Side chains at the interface of a minibinder and a nitroreductase

The starting design was a helical minibinder of 88 residues, modelled against a nitroreductase from Fructobacillus.

Target sequence: MNFQTVVNSRRSIRWFQDRGVSTEALQAIVETAQKVPSFVNSQPVRVVIATGNTLATIREQHLQSVLNQTPSQSVLPYQPIPEWDDGAKANIMGWFASTKEQIGDDWGTMMGKAGANLYNAQAIVYLTLPKDYPDWSLVDLGAFSEALMLTAQDAGVDSLPAYEFVKFADDLMAPLKLTDDQQVVMGVGLGYRDEDSLLNQIRSGRMDTKSILTILD

Starting design: SKEEQAIEILKIFMSDEDIEELMELLDEDDEDAEELAKFVQKVPIQFFNMFQQFGLEDDFRELMEALKKGKGRKAHKIMRKLVRGLTR

Backbone model:
């Protein structure tokens, strides 16, 4: 698949088939994604992938935490809409309105139920950083995660970055066998899209390039 | 107005019928905890997620606690606070 096709076809998939992703595919995706640059080649990102019984345990714990209205424990806090700048607020509210237009009045209920079940992801890639990571390591984690999702797409594997994967971080330490010097910062679901889910029909717009780009000579 | 802005935000997340029902429940002199609890329980995960988007998840937990205890006046006060909070 050429690079333009990969970039143009990668999109968030919010309900996956029960079909598993092979260990060989997971290893190949991570091997390619780790070629990304990092600040002074520090390579701060570590990867733990949950599948099978480990993921089933995490999914059940997550659902119970949702039903119990457990407060978020994410390393990166949820950013509520009033705390964004006006441009970002407009983009966020526009995405909600567009989502309702695309898939109907029940979009919030559908999204919430899918998130409670971790979107039925068949593999979740957890990206960790050292506890006292510098800000540059977050930049590096962002680059790693994008390379991961593009590589997955090139291999025919769908992906989803989602806050729900890391919302209850305390529940992840034991199942992922993490030590106190590591933190789960981001999660990416991997799998194969369910063509029948309305959530997979959502398309996200982008701002006009002229609004974000200035070229000076 | 703030009320009009809140209704426009609610329209993104819920049907016009549900918005009308909510606004009538909040306008009533008889602050019945049972009727408000019944309304919220139609789609509790949707309400939680909507209020989370606006940083109001703690207030929503307080609402659910008041409804569970049958404290109708307190629950209505909290729901009015939640709706106003959408415009902050």
């Amino acid at each position: 698949m050429n690079f333009q096709t990969v970039v143009n076809s990668r999109r968030s998939i919010r309900w996956f088939q029960d079909r598993g992703v092979s260990t060989e595919a997971l290893q190949a995706i991570v091997e390619t994604a780790q070629k990304v640059p990092s600040f002074v080649n520090s390579q701060p990102v570590r990867v733990v992938i949950a599948t099978g019984n480990t993921l089933a345990t995490i999914r059940e714990q997550h659902l119970q935490s949702v039903l119990n209205q457990t407060p978020s424990q994410s390393v990166l806090p949820y950013q509520p809409i009033p705390e964004w700048d006006d441009g970002a607020k407009a983009n966020i509210m526009g995405w909600f309105a567009s989502t309702k237009e695309q898939i109907g009045d029940d979009w919030g209920t559908m999204m919430g139920k899918a998130g409670a079940n971790l979107y039925n992801a068949q593999a979740i890639v957890y990206l960790t950083l050292p506890k006292d990571y510098p800000d540059w390591s977050l930049v590096d984690l962002g680059a790693f995660s994008e390379a991961l999702m593009l590589t997955a797409q090139d291999a025919g594997v769908d992906s989803l970055p989602a806050y729900e994967f890391v919302k209850f971080a305390d529940d992840l330490m034991a199942p992922l066998k993490l030590t106190d010097d590591q933190q789960v910062v981001m999660g990416v679901g991997l799998g194969y899209r369910d063509e029948d889910s309305l959530l997979n029909q959502i398309r996200s717009g982008r701002m006009d390039t002229k609004s974000i780009l200035t070229i000076l000579d | 107005s703030k009320e009009e802005q809140a209704i426009e935000i609610l329209k993104i997340f819920m049907s016009d019928e549900d918005i009308e029902e909510l606004m009538e429940l909040l306008d009533e002199d008889d602050e019945d905890a049972e009727e408000l609890a019944k309304f919220v329980q139609k789609v509790p995960i949707q309400f939680f997620n909507m209020f989370q988007q606006f940083g109001l998840e703690d207030d929503f937990r307080e609402l659910m606690e008041a409804l569970k205890k049958g404290k109708g006046r307190k629950a209505h006060k909290i729901m009015r606070k939640l709706v106003r909070g959408l415009t902050r």

All structures here were predicted, and every effect on binding was a computational judgement of the modelled interface, with nothing measured.

The binder sat mainly on its first and fourth helices. From helix 1, I9 lay against the target's M93, I12 and F13 gathered around the target's F96 and W107, and K11 made a backbone hydrogen bond to the target's K100. From helix 4, I45 met the target's V66 and G112, Q46 met its G108 and T109, and Q52, Q53 and F54 covered a target patch formed by Y78, I81, M93 and F96. In helix 5, R61 reached the target loop carrying Q69 and P71. Each mutant was made from the best design so far, called the working design, and compared with it.

Following F to I at position 48, the target was predicted to be bound about as well as by the starting design. This helix 4 phenylalanine had only grazed the target's K167, and isoleucine only grazed its Q69. Little contact was at stake, and the change was not kept.

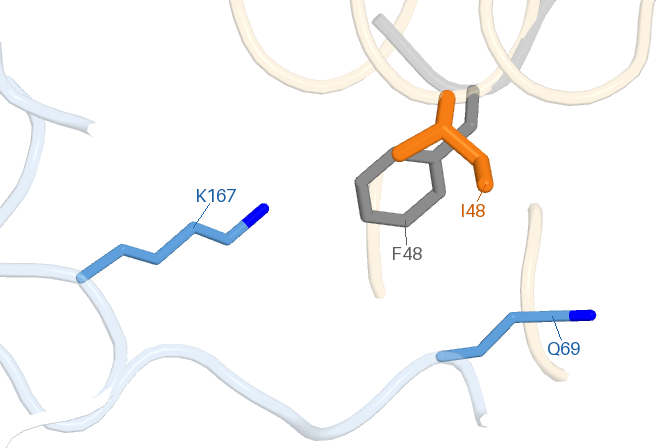
F to I at position 48 near target Q69 and K167, with the old side chain gray, the new one orange and target residues blue. In every panel, a dashed line is a polar contact in that particular model; the text counts only contacts that most of the models share.

Given F to I at position 13, the model expected greatly diminished binding. The ring had rested against the target's F96 and W107, and without it the binder could not be placed reliably. There were thus no new contacts to read, but a smaller, branched side chain probably could not complete this aromatic cluster.

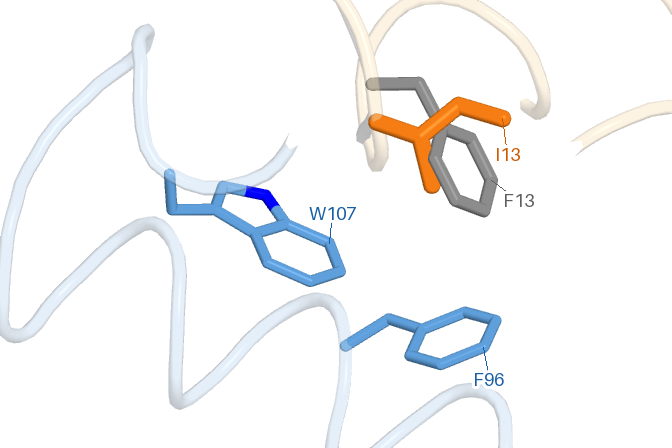
F to I at position 13, with target F96 and W107.

In this binder, I to F at position 45 together with Q to L at position 46 boosted predicted binding. F45 left the target's V66 and spread across its L67, G112, K113 and A116. L46 gave up a hydrogen bond to the target's T109 and lay against both that residue and G108. Glycines leave a helix surface open, which may suit large nonpolar partners. Elsewhere, the binder's E57 gained a salt bridge with the target's K167. This mutant alone could not divide the credit, and both changes entered the working design.

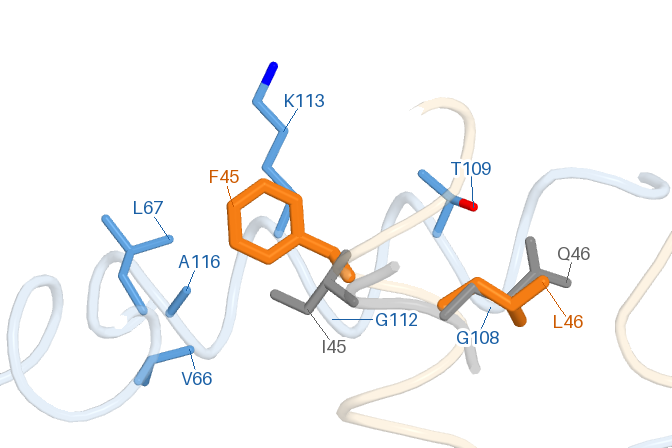
I to F at position 45 and Q to L at position 46, with target V66, L67, G108, T109, G112, K113 and A116.

It seemed that F to D at position 45 left predicted affinity far lower. Aspartate kept only the target's G112, and the binder's L46, F48 and Q52 lost contacts too. A short, charged group was probably a poor cover for this largely nonpolar patch.

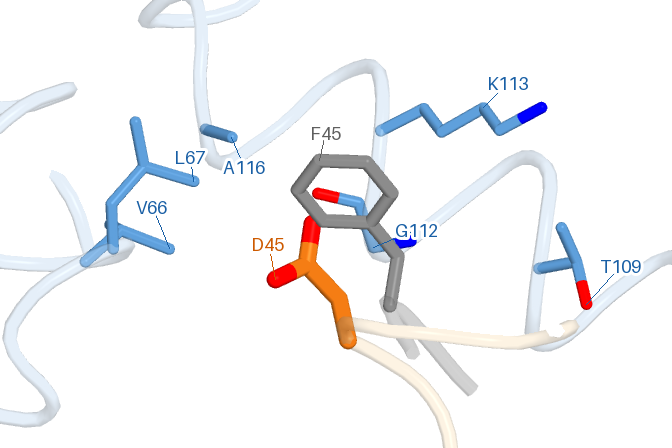
F to D at position 45, with target L67, G112, K113 and A116.

Following K to Q at position 11, the target was expected to be bound about as well as by the working design. The backbone hydrogen bond to the target's K100 survived, apparently indifferent to the binder's side chain. Lysine stayed.

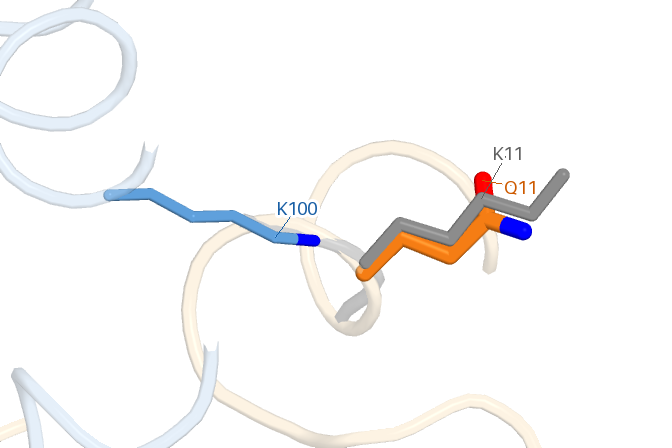
K to Q at position 11, with target K100.

Given G to S at position 55, the model expected diminished binding. In the loop after helix 4, glycine had scarcely reached the target's P80, whereas serine sat against it. The added contact did not explain the loss; perhaps the turn needed the backbone freedom of glycine.

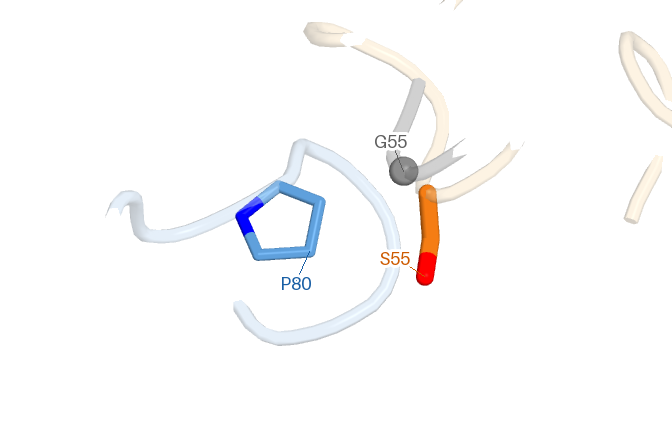
G to S at position 55, with target P80.

Changing Q to F at position 52 did not appreciably alter predicted binding. The ring kept the target's Y78 and Y163 and added its S72, but could only lean on its K167, to which glutamine had hydrogen bonded. The binder's E57 also lost its salt bridge. New packing may have offset lost polar bonds, and glutamine was retained.

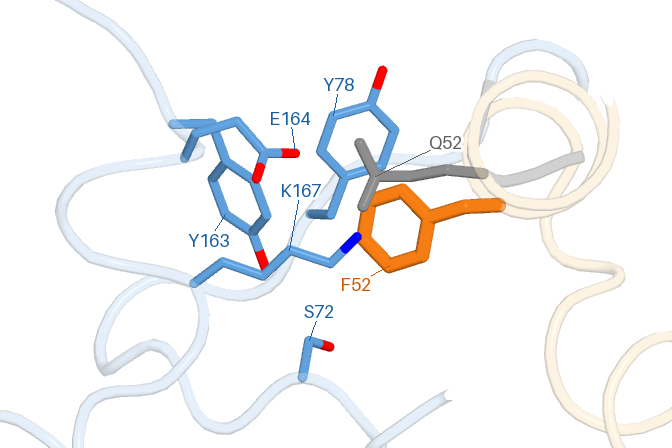
Q to F at position 52, with target S72, Y78, Y163 and K167.

It appeared that F to S at position 45 left computed affinity far lower. Like aspartate, serine held on to the target's G112 and lost its L67, K113 and A116. Since serine is neutral, the two mutants together suggested that losing the ring was damaging even without a charge.

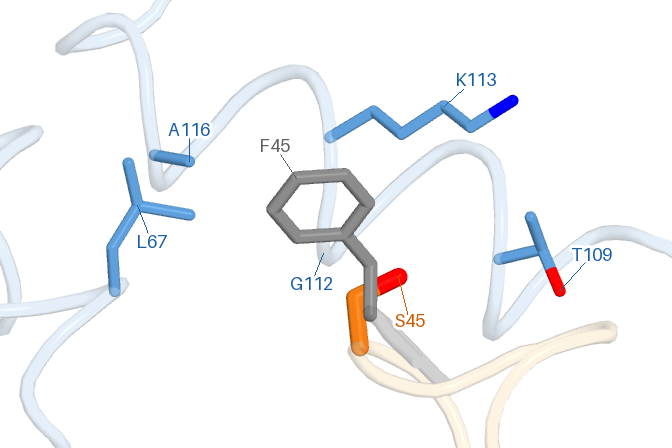
F to S at position 45, with target L67, G112, K113 and A116.

Following F to W at position 48, the target was predicted to be held about as well as before. Tryptophan kept the target's Q69 and traded its V66 for K167. The larger ring seemed merely to move contact around, and it was not adopted.

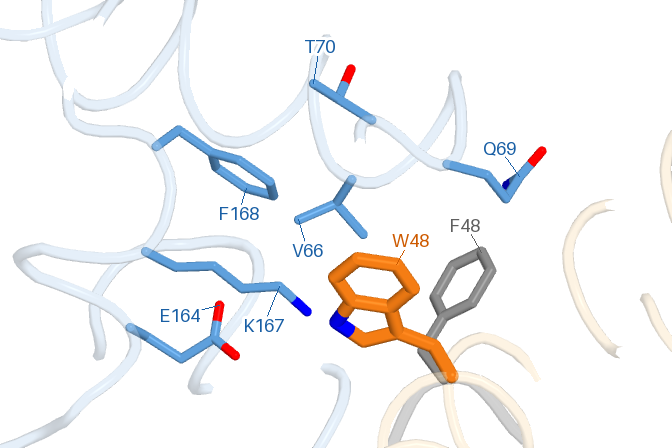
F to W at position 48, with target V66, Q69 and K167.

Given F to L at position 54, the model expected much weaker binding. At the end of helix 4, phenylalanine had pressed against the target's I81 and M93. Leucine lost M93 and only skimmed the target's P80, I81 and P82. Being hydrophobic was evidently not enough without the reach of the ring.

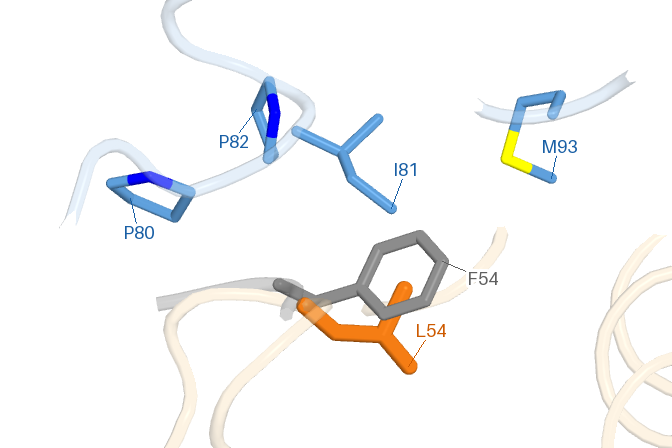
F to L at position 54, with target P80, I81, P82 and M93.

In this binder, I to M at position 12 combined with F to L at position 45 reduced predicted binding. M12 kept the contacts of isoleucine and added the target's M93, while L45 retained the target's G112 and K113 but lost its L67 and A116. The smaller footprint at 45 was the likelier cause, in line with the aspartate and serine mutants, although neither change was tested alone.

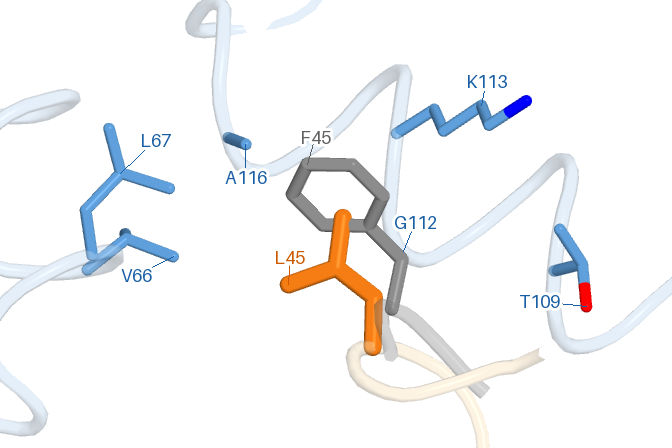
F to L at position 45, with target L67, G112, K113 and A116.

It seemed that I to L at position 12 with Q to W at position 52 left modelled affinity about where it was. L12 added the target's M93 and A97 to the existing contacts. W52 lay against the target's Y78, Y163 and K167, but that lysine lost both its hydrogen bond and its salt bridge to the binder. Gains and losses may have cancelled, and neither change was carried forward.

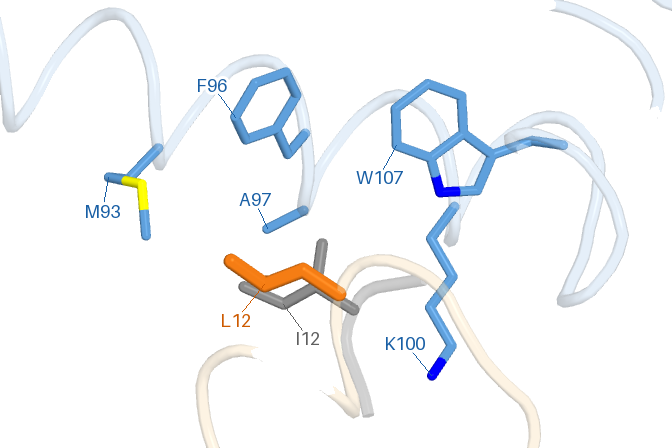
I to L at position 12, with target M93, F96, A97 and W107.

Following F to I at position 48, now in a design containing F45 and L46, the target was predicted to be bound better than by the working design. Phenylalanine had touched the target's V66 and Q69, and isoleucine touched only V66, so the contacts did not explain the gain. The same change had been neutral at the start, suggesting that a compact side chain fitted better once F45 stood a helical turn away. I48 joined the working design.

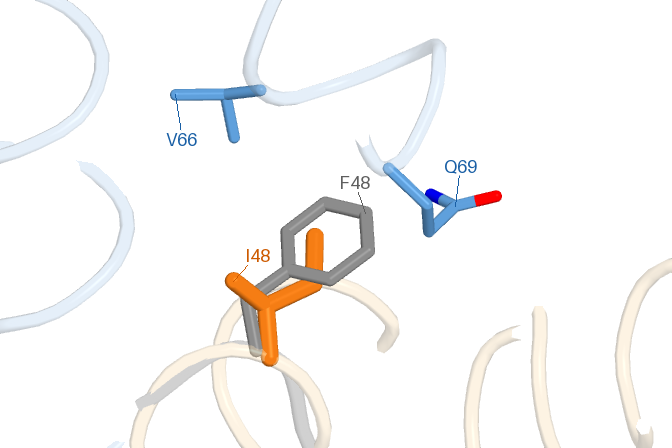
F to I at position 48, with target V66 and Q69.

Given L to Q at position 46, the model expected diminished binding. Glutamine kept the target's T109 but lost G108, and the binder's N49 lost its hydrogen bond to that glycine's backbone. This reversal isolated one of the earlier paired changes and indicated that leucine contributed in its own right, plausibly by covering the open helix surface.

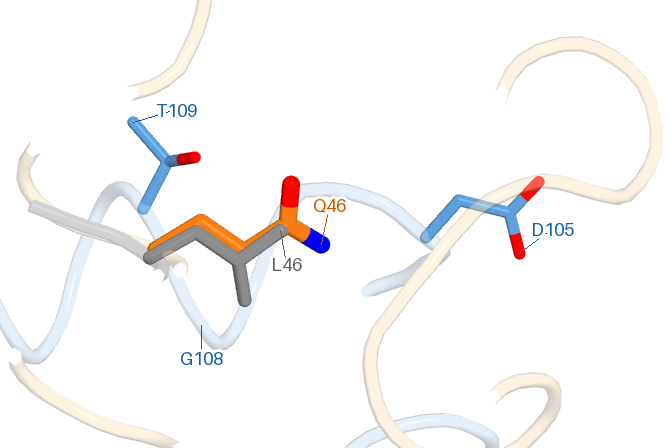
L to Q at position 46, with target D105, G108 and T109.

Changing K to M at position 11 made little difference to predicted binding. As with glutamine, the backbone hydrogen bond to the target's K100 persisted, so the positive charge at 11 appeared dispensable. The working design stayed as it was.

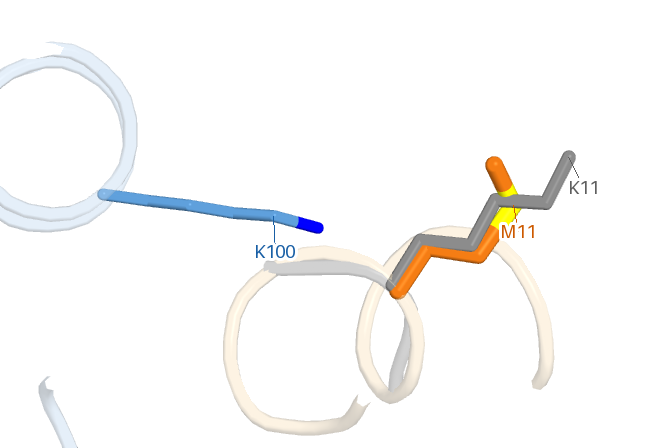
K to M at position 11, with target K100.

It appeared that N to Y at position 49 left predicted affinity higher. Asparagine, in helix 4, had hydrogen bonded to the backbone of the target's G108. Tyrosine instead lay against the target's W107, M111 and G112. Broad contact with aromatic and nonpolar surface probably outweighed the lost bond, and the change was kept.

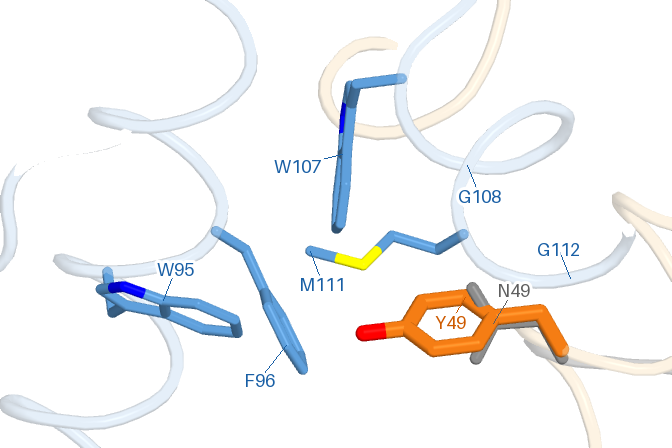
N to Y at position 49, with target W107, G108, M111 and G112.

Following F to Y at position 60, the target was expected to be bound about as well as by the working design. Either ring on helix 5 rested against the target's Q69, and the hydroxyl found no new partner. Phenylalanine stayed.

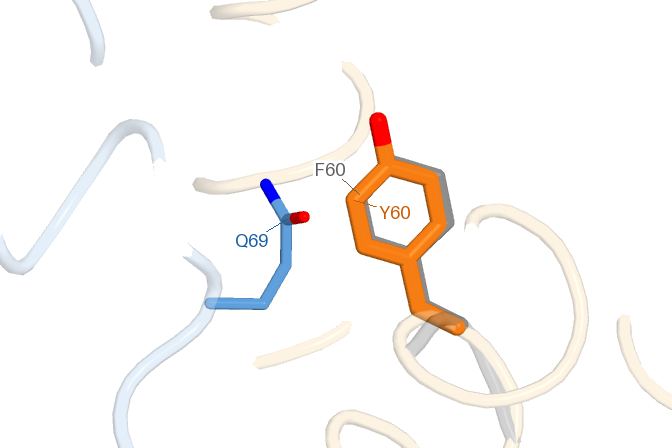
F to Y at position 60, with target Q69.

The best design overall therefore carried F45, L46, I48 and Y49, all on helix 4. It was predicted to bind far better than the start, with a confidently modelled interface.

Final design: SKEEQAIEILKIFMSDEDIEELMELLDEDDEDAEELAKFVQKVPFLFIYMFQQFGLEDDFRELMEALKKGKGRKAHKIMRKLVRGLTR

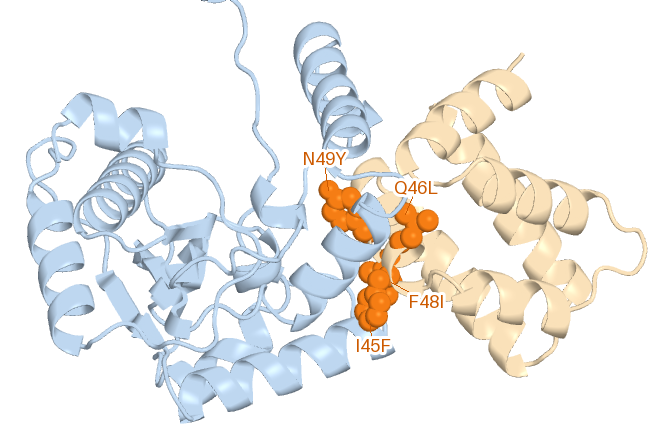
The whole final complex, with the target pale blue, the binder pale orange and the side chains that differ from the start as orange spheres.

Against this target, the predictions favored aromatic rings at four binder positions: F13 against the target's F96 and W107, F45 across its L67, G112, K113 and A116, Y49 against its W107 and M111, and F54 against its I81 and M93. They also favored nonpolar leucine over glutamine at binder position 46, compact isoleucine at 48 once F45 and L46 were present, and glycine over serine at 55. Binder positions 11, 52 and 60 tolerated the changes tried, and extra bulk at 48 or 52 brought no predicted gain. The changes to avoid were those that replaced the rings at 13, 45 or 54 with smaller side chains, even hydrophobic ones.